# Reading a Nanobody Interface: Sigma 54 Modulation / S30EA Ribosomal Protein

Target, the Sigma 54 modulation protein / S30EA ribosomal protein from Oxalobacteraceae (possibly one domain of it): MHIQLNTDNTVESHAPLVAHVETIVAETLQRFSERISRVEIHLSLINDHKHSGGEHKCVMEARIEGHPPIIASDHAISMHHSIHGAVNKLRRAIESTFGRINVNNKNGDAVNDTDPQFSS

Starting nanobody, numbered in sequence along the chain shown: QVQLQESGGGLVQAGGSLRLSCAASGSISSFNGMGWYRQAPGKQREFVAISLITSTSYAGSVKGRFTISRDNAKNTVYLQMNSLEPEDTAVYYCNVVLDDDHYWGQGTQVTVSA

A model of the two together, with the target as the first chain:
């Protein structure tokens, strides 16, 4: 799984920021790392004139073989919260997709109605 | 809340070209993605292409023949379709992504005759 951080002119990109984002994404999506070929992250500052100082926006795009890209995003006053919000939304969207893929590929016991480990 | 208007569909001979456009309207500042899906009769809707913030993605079956582009100032996405084949015959649906929600147009018919 390849992780790439992209920033626009509103956000300074530093090595500690890149390493931090890569760590968060890799840890959150670790169980899906064999199925995700690439995750692209886009950080920007939204200045819509209605908010003092603007909001941070994080958009994440997961590339999965044989599936359209999965997109998740979040907005927050802090960059840290926007990143965590986006990656958690992305994880949930991937979990919904991979629940069906896991059944087909591994005969997995994840979210299957007949699997007592994960039945709700 | 988001209204989508597709145009540019029609009938074309194999090997021909068409350009689709989709204009999005509503009280919105930007989209996270704008793209195209298609549905042939009796088949499920399938991904064609999407223009993301700084990159694009294509289905394998259209890569190299179709080109997606986007004008963020007009909230409009375009699909240039070259080297069309009868297998490209479908209703093409505009798709826009606002936050995490997908919005769909009414579709435009593309028919490729042999």
């Amino acid at each position: 799984m390849h992780i790439q951080l992209n920033t626009d002119n509103t956000v300074e990109s530093h090595a500690p920021l890149v390493a931090h984002v890569e760590t968060i994404v890799a840890e959150t999506l670790q169980r899906f790392s064999e199925r995700i070929s690439r995750v692209e992250i886009h950080l920007s500052l939204i200045n819509d004139h209605k908010h003092s100082g603007g909001e941070h926006k994080c958009v994440m795009e997961a590339r999965i073989e044989g599936h359209p890209p999965i997109i998740a995003s979040d907005h927050a006053i802090s960059m840290h919260h926007s990143i965590h919000g986006a990656v958690n939304k992305l994880r949930r969207a991937i979990e919904s997709t991979f629940g069906r893929i896991n059944v087909n590929n591994k005969n997995g016991d994840a979210v299957n109605d007949t699997d007592p480990q994960f039945s709700s | 809340q988001v209204q989508l208007q597709e145009s540019g569909g029609g009938l074309v001979q194999a090997g021909g070209s068409l350009r689709l456009s989709c204009a999005a309207s509503g009280s919105i500042s930007s989209f996270n993605g704008m793209g195209w899906y298609r549905q042939a009769p009796g088949k499920q809707r399938e991904f064609v292409a999407i223009s993301l913030i700084t990159s694009t993605s294509y289905a394998g079956s259209v890569k190299g023949r179709f080109t997606i582009s986007r004008d963020n100032a007009k909230n409009t996405v375009y699909l240039q379709m070259n080297s069309l084949e009868p297998e490209d015959t479908a209703v093409y649906y505009c798709n826009v992504v606002l936050d995490d929600d997908h919005y769909w147009g009414q579709g435009t018919q593309v028919t490729v005759s042999a």

Everything below is computed, not measured: a model predicts the structures, and its own scoring of each interface stands in for binding.

## CDR3 and the tip of CDR1

Q: The first mutant makes the swap D100L in CDR3 of the nanobody. How does it compare with the parent sequence, which is the best design so far and here the starting one?

A: Predicted affinity decreases sharply, so the parent sequence stays. In the parent, the binder's Asp100 forms a salt bridge with the target's Lys89, hydrogen-bonds to Ser73 and its backbone, and rests against Ala72. With Leu100 the model finds no pose it trusts. A likely reason is that leucine, being greasy and uncharged, can replace neither the charge pairing nor the hydrogen bonds.

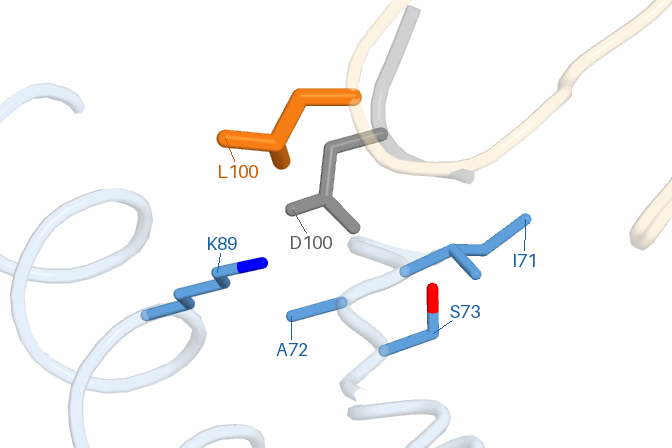
Close-up of D100L laid onto the earlier design's pose, with the old side chain in gray, the new one in orange and the target's Ile71, Ala72, Ser73 and Lys89 in blue. Throughout, dashed lines are the polar contacts of just the one model drawn; the text follows the consensus of the predictions, so the two can differ.

Q: The next mutant carries S29G, in CDR1 of the binder. What does trimming this side chain do?

A: The swap is predicted to improve binding, and it is carried forward. Neither the old Ser29 nor the new Gly29 holds a steady contact with the target, so the contacts do not explain the gain.

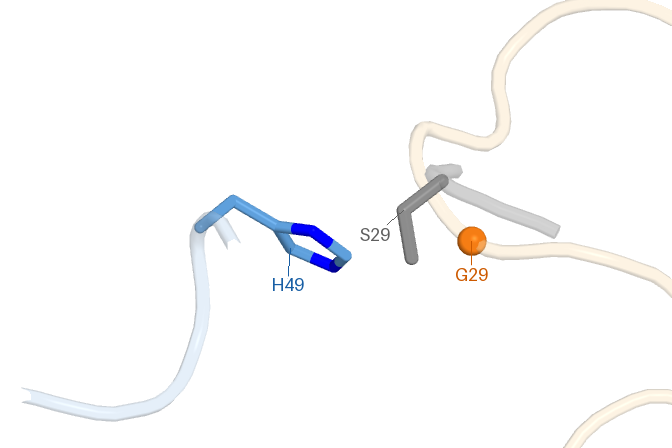
Close-up of S29G, with the target's His49 drawn.

Q: The parent sequence now has Gly29. What happens when the same CDR1 position receives a long, charged side chain, G29R?

A: Binding is predicted to be strongly impaired, and Gly29 is kept. Arg29 makes only a marginal contact with the target's Ile46, where glycine made none that lasts. Ile46 is greasy and offers arginine's charge no partner, which may be part of the problem.

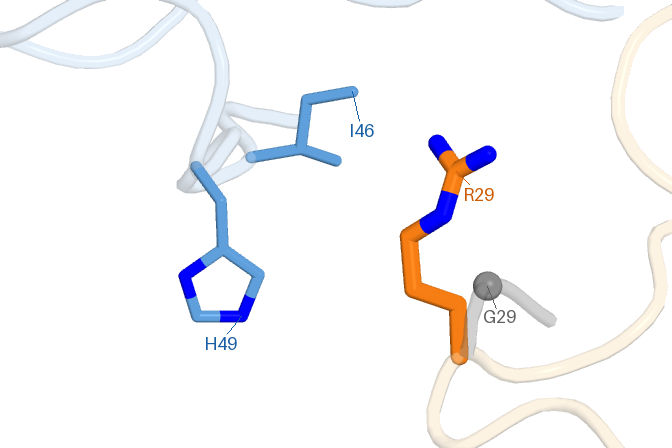
Close-up of G29R, with the target's Ile46 and His49 drawn.

## CDR1 and CDR2 against the strands

Q: Three swaps arrive together in this mutant: N32Y in CDR1, T54R in CDR2 and H102F in CDR3. What is their joint effect?

A: Predicted affinity falls a long way, and the parent sequence is unchanged. In the parent, the binder's Asn32 hydrogen-bonds to the target's Lys57 and Ser73 and lies against Val59. Thr54 hydrogen-bonds to Glu40 and touches His42, while His102 has no lasting contact. The mutant yields no dependable pose, so its new contacts cannot be read. Tyrosine is much bulkier than asparagine and may not fit in its place, but with three swaps made at once the blame cannot be assigned.

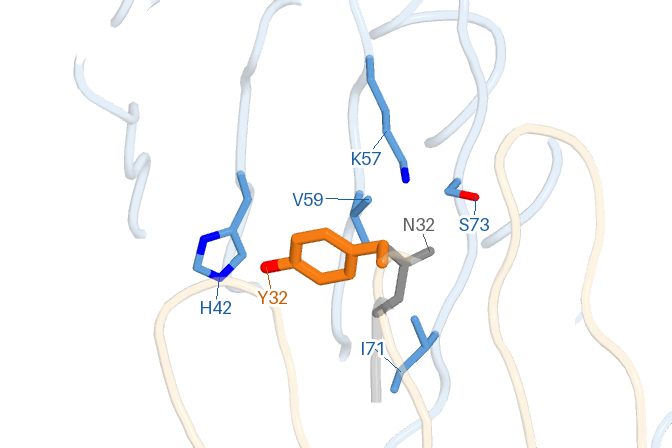
Close-up of N32Y, with the target's His42, Lys57, Val59, Ile71 and Ser73 drawn.

Q: Next comes a single swap in CDR1, S30R. Does a positive charge suit this spot?

A: Not in this parent sequence: the mutant is predicted to bind far less well, and it is set aside. The binder's Ser30 only grazes the target's Lys57, so little is lost by removing it. The model cannot place the Arg30 version with confidence. Arginine and Lys57 are both positively charged, and repulsion between them is a plausible cause.

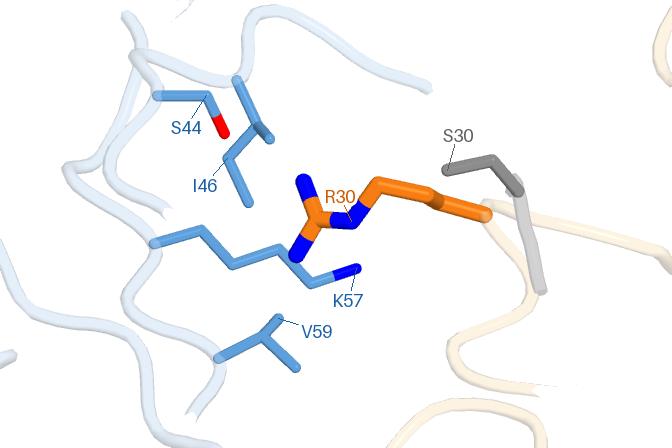
Close-up of S30R laid onto the earlier design's pose, with the target's Ser44, Ile46, Lys57 and Val59 drawn.

Q: S55R puts arginine in CDR2. How does the binder fare when this small polar residue becomes a large charged one?

A: Its predicted affinity drops steeply, and Ser55 remains. In the parent, the binder's Ser55 hydrogen-bonds to the target's Arg63. No trustworthy pose emerges for Arg55. The swap sets one positive charge where it would face another, and that probably disfavors it.

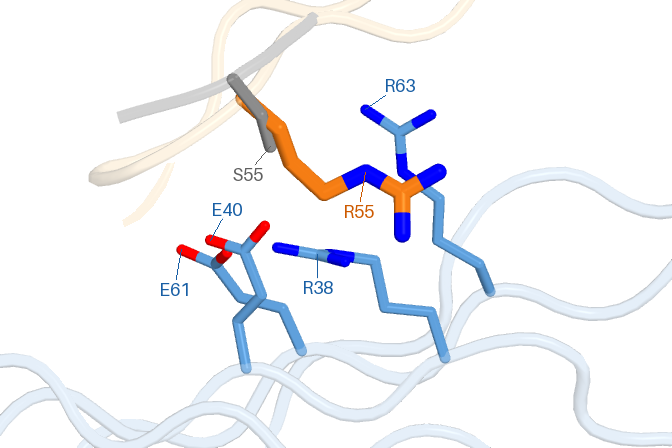
Close-up of S55R laid onto the earlier design's pose, with the target's Arg38, Glu40, Glu61 and Arg63 drawn.

## CDR3 beside CDR1

Q: Back in CDR3, D100N exchanges an acid for the amide of nearly the same size. What does losing only the charge do?

A: Predicted affinity increases, and Asn100 joins the parent sequence. The binder's Asp100 had a salt bridge with the target's Lys89, hydrogen bonds to Ser73 and its backbone, and packing on Ala72 and Ser73. Asn100 keeps just the hydrogen bond to the backbone of Ser73, while the neighboring Asp99 gains a hydrogen bond from its own backbone to Ser73. Counting contacts would not foretell this gain. One possible reason is that a neutral amide gives up less than a charged acid when it leaves water.

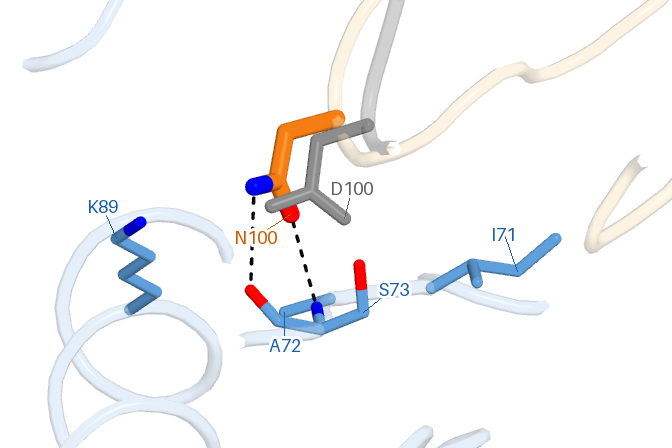
Close-up of D100N, with the target's Ile71, Ala72, Ser73 and Lys89 drawn.

Q: N100Q keeps the amide but lengthens the side chain. Is the extra reach useful?

A: This mutant is predicted to bind less well than the parent sequence, which therefore stands. Asn100's hydrogen bond to the backbone of the target's Ser73 disappears, and Gln100 makes only fleeting contact with Ile71, Ala72, Ser73 and Lys89. The binder's Asp99 also loses its backbone hydrogen bond to Ser73, although Val97 now packs against Ile71. The longer side chain probably cannot hold the amide where the shorter one did.

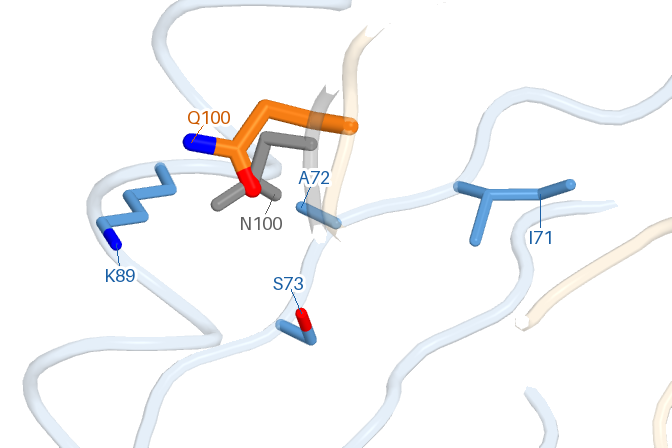
Close-up of N100Q, with the target's Ile71, Ala72, Ser73 and Lys89 drawn.

Q: In CDR1, N32D turns an amide into an acid close to the target's Lys57. What does the added charge bring?

A: Predicted affinity decreases, and Asn32 is retained. Asp32 does form a salt bridge with Lys57 and still packs on Val59, but the hydrogen bond to Ser73 is gone. Elsewhere in the binder, Asp99 gains a salt bridge with Lys57 and a hydrogen bond to His75, and Ser55 gains one to Glu61. In exchange, Leu52 no longer packs on Pro69, and the backbone hydrogen bonds from Ile53 to Glu61 and from Asp99 to Ser73 are lost. The new charge pairing may not repay those losses.

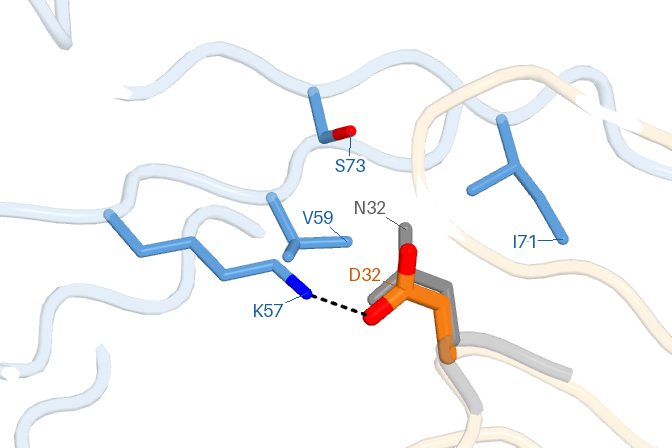
Close-up of N32D, with the target's Lys57, Val59, Ile71 and Ser73 drawn.

## All three loops together

Q: Another triple mutant combines N32S in CDR1 with S55K and S57F in CDR2. What is the result?

A: Binding is predicted to be much weaker, so none of the three swaps is kept. The parent's Asn32 bonds to the target's Lys57 and Ser73 and packs on Val59, Ser55 hydrogen-bonds to Arg63, and Ser57 rests on Pro69. The model offers no reliable pose for the mutant. Lysine near Arg63 again brings two positive charges together, which may contribute, but the swaps cannot be separated.

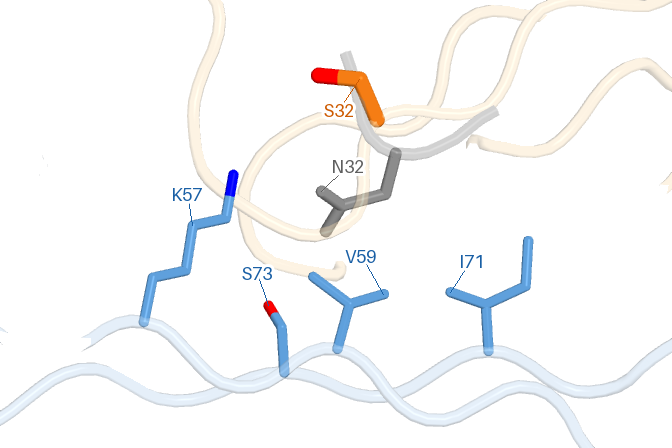
Close-up of N32S laid onto the earlier design's pose, with the target's Lys57, Val59, Ile71 and Ser73 drawn.

Q: One swap per loop this time: N32Y in CDR1, T54S in CDR2 and N100G in CDR3. Where does that leave the binder?

A: Far behind the parent sequence in predicted affinity, and the parent does not change. At stake are Asn32's contacts with the target's Lys57, Ser73 and Val59, Thr54's with Glu40 and His42, and Asn100's hydrogen bond to the backbone of Ser73. No pose is firm enough to show which survive. Glycine has no side chain with which to make Asn100's bond, a likely loss, though its share of the drop is unknown.

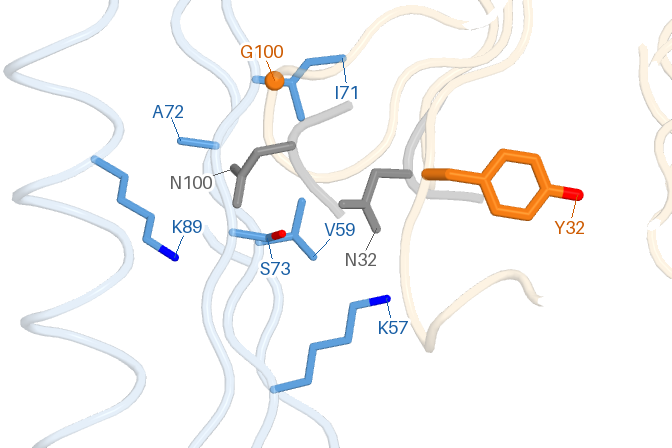
Close-up of N32Y and N100G laid onto the earlier design's pose, with the target's Lys57, Val59, Ile71, Ala72, Ser73 and Lys89 drawn.

Q: The next mutant stays within CDR2, with I50D, L52V and S55P. How well does the loop take them?

A: Very poorly, by prediction: affinity decreases by a large margin and the parent sequence holds. There, the binder's Ile50 packs on the target's Pro69, Leu52 packs on Glu61, Pro69 and Ile71, and Ser55 hydrogen-bonds to Arg63. The model commits to no pose for the mutant. An acid at position 50 would set a charge against greasy Pro69, a reasonable suspect, but no single swap can be held responsible.

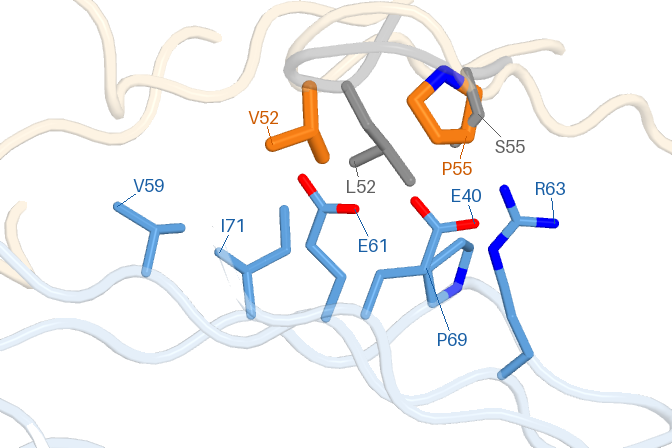
Close-up of L52V and S55P laid onto the earlier design's pose, with the target's Glu40, Val59, Glu61, Arg63, Pro69 and Ile71 drawn.

## Around the target's Lys57

Q: S30R and N32D in CDR1 now come together, along with S57D in CDR2. What does the combination do?

A: It is predicted to improve binding, and all three swaps enter the parent sequence. Asp32 trades Asn32's hydrogen bonds to the target's Lys57 and Ser73 for a salt bridge with Lys57, still packing on Val59. The binder's Asp99 also pairs with Lys57 and hydrogen-bonds to His75, losing its backbone bond to Ser73, and Val97 now packs on Ile71. Arg30 has no steady contact, and Asp57 packs on Pro69 as Ser57 did. S30R and N32D each lowered predicted affinity alone, so context matters. Perhaps the added acids offset arginine's positive charge, but S57D was never tried alone and the credit cannot be divided.

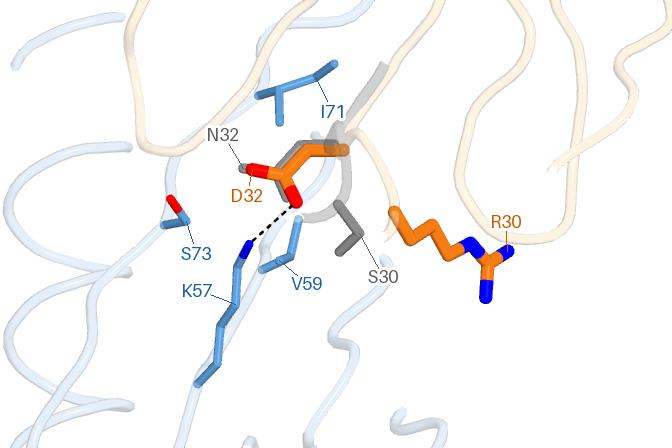
Close-up of N32D and S30R, with the target's Lys57, Val59, Ile71 and Ser73 drawn.

Q: D32S in CDR1, I53L in CDR2 and N100D in CDR3 form the next mutant. Does the new parent sequence tolerate them?

A: No: predicted affinity plunges, and the parent sequence is left as it was. Its Asp32 pairs with the target's Lys57 and packs on Val59. Ile53 packs on His42 and Val59 and hydrogen-bonds to Glu61 through its backbone, and Asn100 bonds to the backbone of Ser73. The mutant's pose is too uncertain to interpret. Serine cannot supply the charge that Asp32 offers Lys57, which may matter, but the three effects remain tangled.

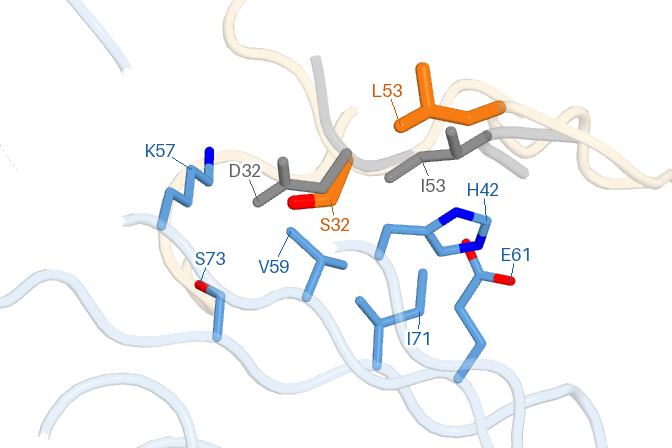
Close-up of D32S and I53L laid onto the earlier design's pose, with the target's His42, Lys57, Val59, Glu61, Ile71 and Ser73 drawn.

Q: D99S removes an acid from CDR3. Can a small polar residue stand in for it?

A: Only in part, since the swap is predicted to impair binding and Asp99 is kept. Ser99 loses the salt bridge with the target's Lys57 and the hydrogen bond to His75. It gains several hydrogen bonds to Ser73 and one to Lys89, and the binder's Asp32 gains one to Ser73. Meanwhile Thr54 loses its bond to Glu40, and Asn100 its bond to the backbone of Ser73. More hydrogen bonds at Ser99 apparently do not make up for the missing charge and the contacts lost elsewhere.

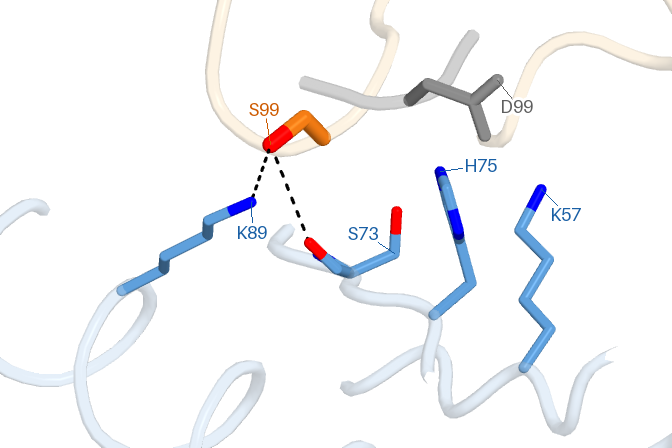
Close-up of D99S, with the target's Lys57, Ser73, His75 and Lys89 drawn.

Q: Finally, D32Y replaces the CDR1 acid with a large aromatic residue. Does a broader surface help?

A: Predicted affinity decreases sharply, and Asp32 stays. Tyr32 packs on the target's Lys57, Val59, Ile71 and Ser73, a wider spread than before, yet the salt bridge from position 32 to Lys57 is gone. The binder's Asp99 loses its own salt bridge with Lys57 and its hydrogen bond to His75 as well. The likely lesson is that packing does not replace negative charge beside this lysine.

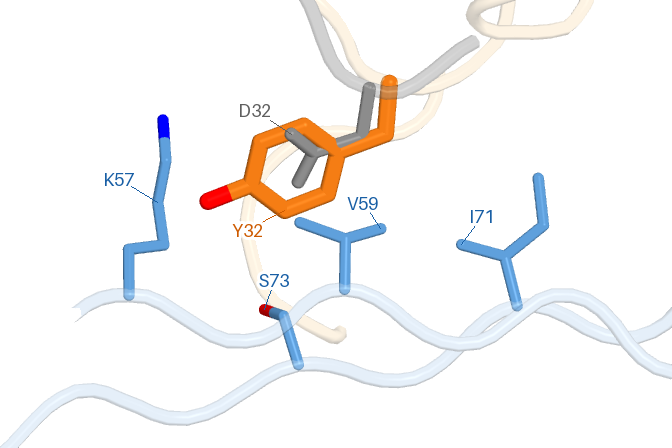
Close-up of D32Y, with the target's Lys57, Val59, Ile71 and Ser73 drawn.

## The whole interface

The overall best is the mutant that carries S29G, D100N, S30R, N32D and S57D, and its predicted affinity is far higher than that of the starting nanobody.

Final design: QVQLQESGGGLVQAGGSLRLSCAASGSIGRFDGMGWYRQAPGKQREFVAISLITSTDYAGSVKGRFTISRDNAKNTVYLQMNSLEPEDTAVYYCNVVLDNDHYWGQGTQVTVSA

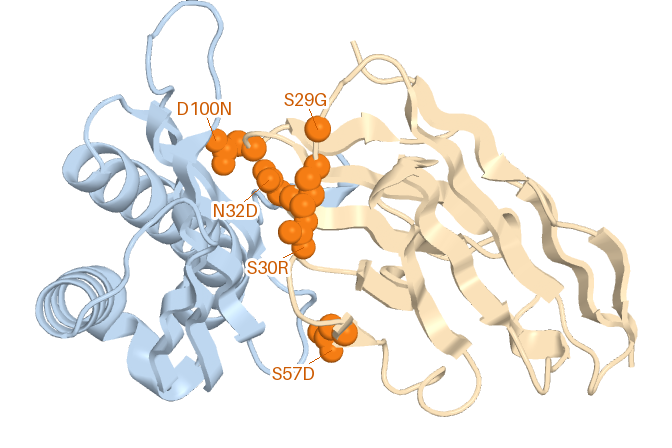
The whole final complex, with the target in pale blue, the binder in pale orange and the side chains that differ from the start shown as orange spheres.

## What this target wants from a binder

The predictions favor negative charge around the target's Lys57. In the final design, the binder's Asp32 and Asp99 both pair with it. Asp99 is the better supported, because serine there lowers predicted affinity on its own. Asp32 depends on context: it did worse than asparagine alone, but was part of a better mutant alongside Arg30 and Asp57. Tyrosine at position 32 is best avoided, having fared badly alone and in both groups that included it.

At position 100, the predictions favor asparagine, whose side chain bonds to the backbone of the target's Ser73. Aspartate, leucine and glutamine each did less well in direct comparison, so both size and polarity seem to count.

CDR2 needs a small polar residue at position 55, near the target's Arg63. Arginine there is strongly disfavored, and lysine and proline appeared only in groups that failed to improve. Ile50, Leu52 and Ile53 give a greasy surface that meets Pro69, Ile71, Val59 and His42. Keeping them is prudent, though their replacements were only tried in company. The same doubt covers Thr54, which reaches Glu40 and His42.

At the tip of CDR1, glycine is favored at position 29 and arginine is not, while arginine at position 30 looks acceptable only with the accompanying acids. The broader caution is that a longer list of contacts does not guarantee a better prediction: losing charge beside Lys57 costs more than added packing or hydrogen bonds appear to return.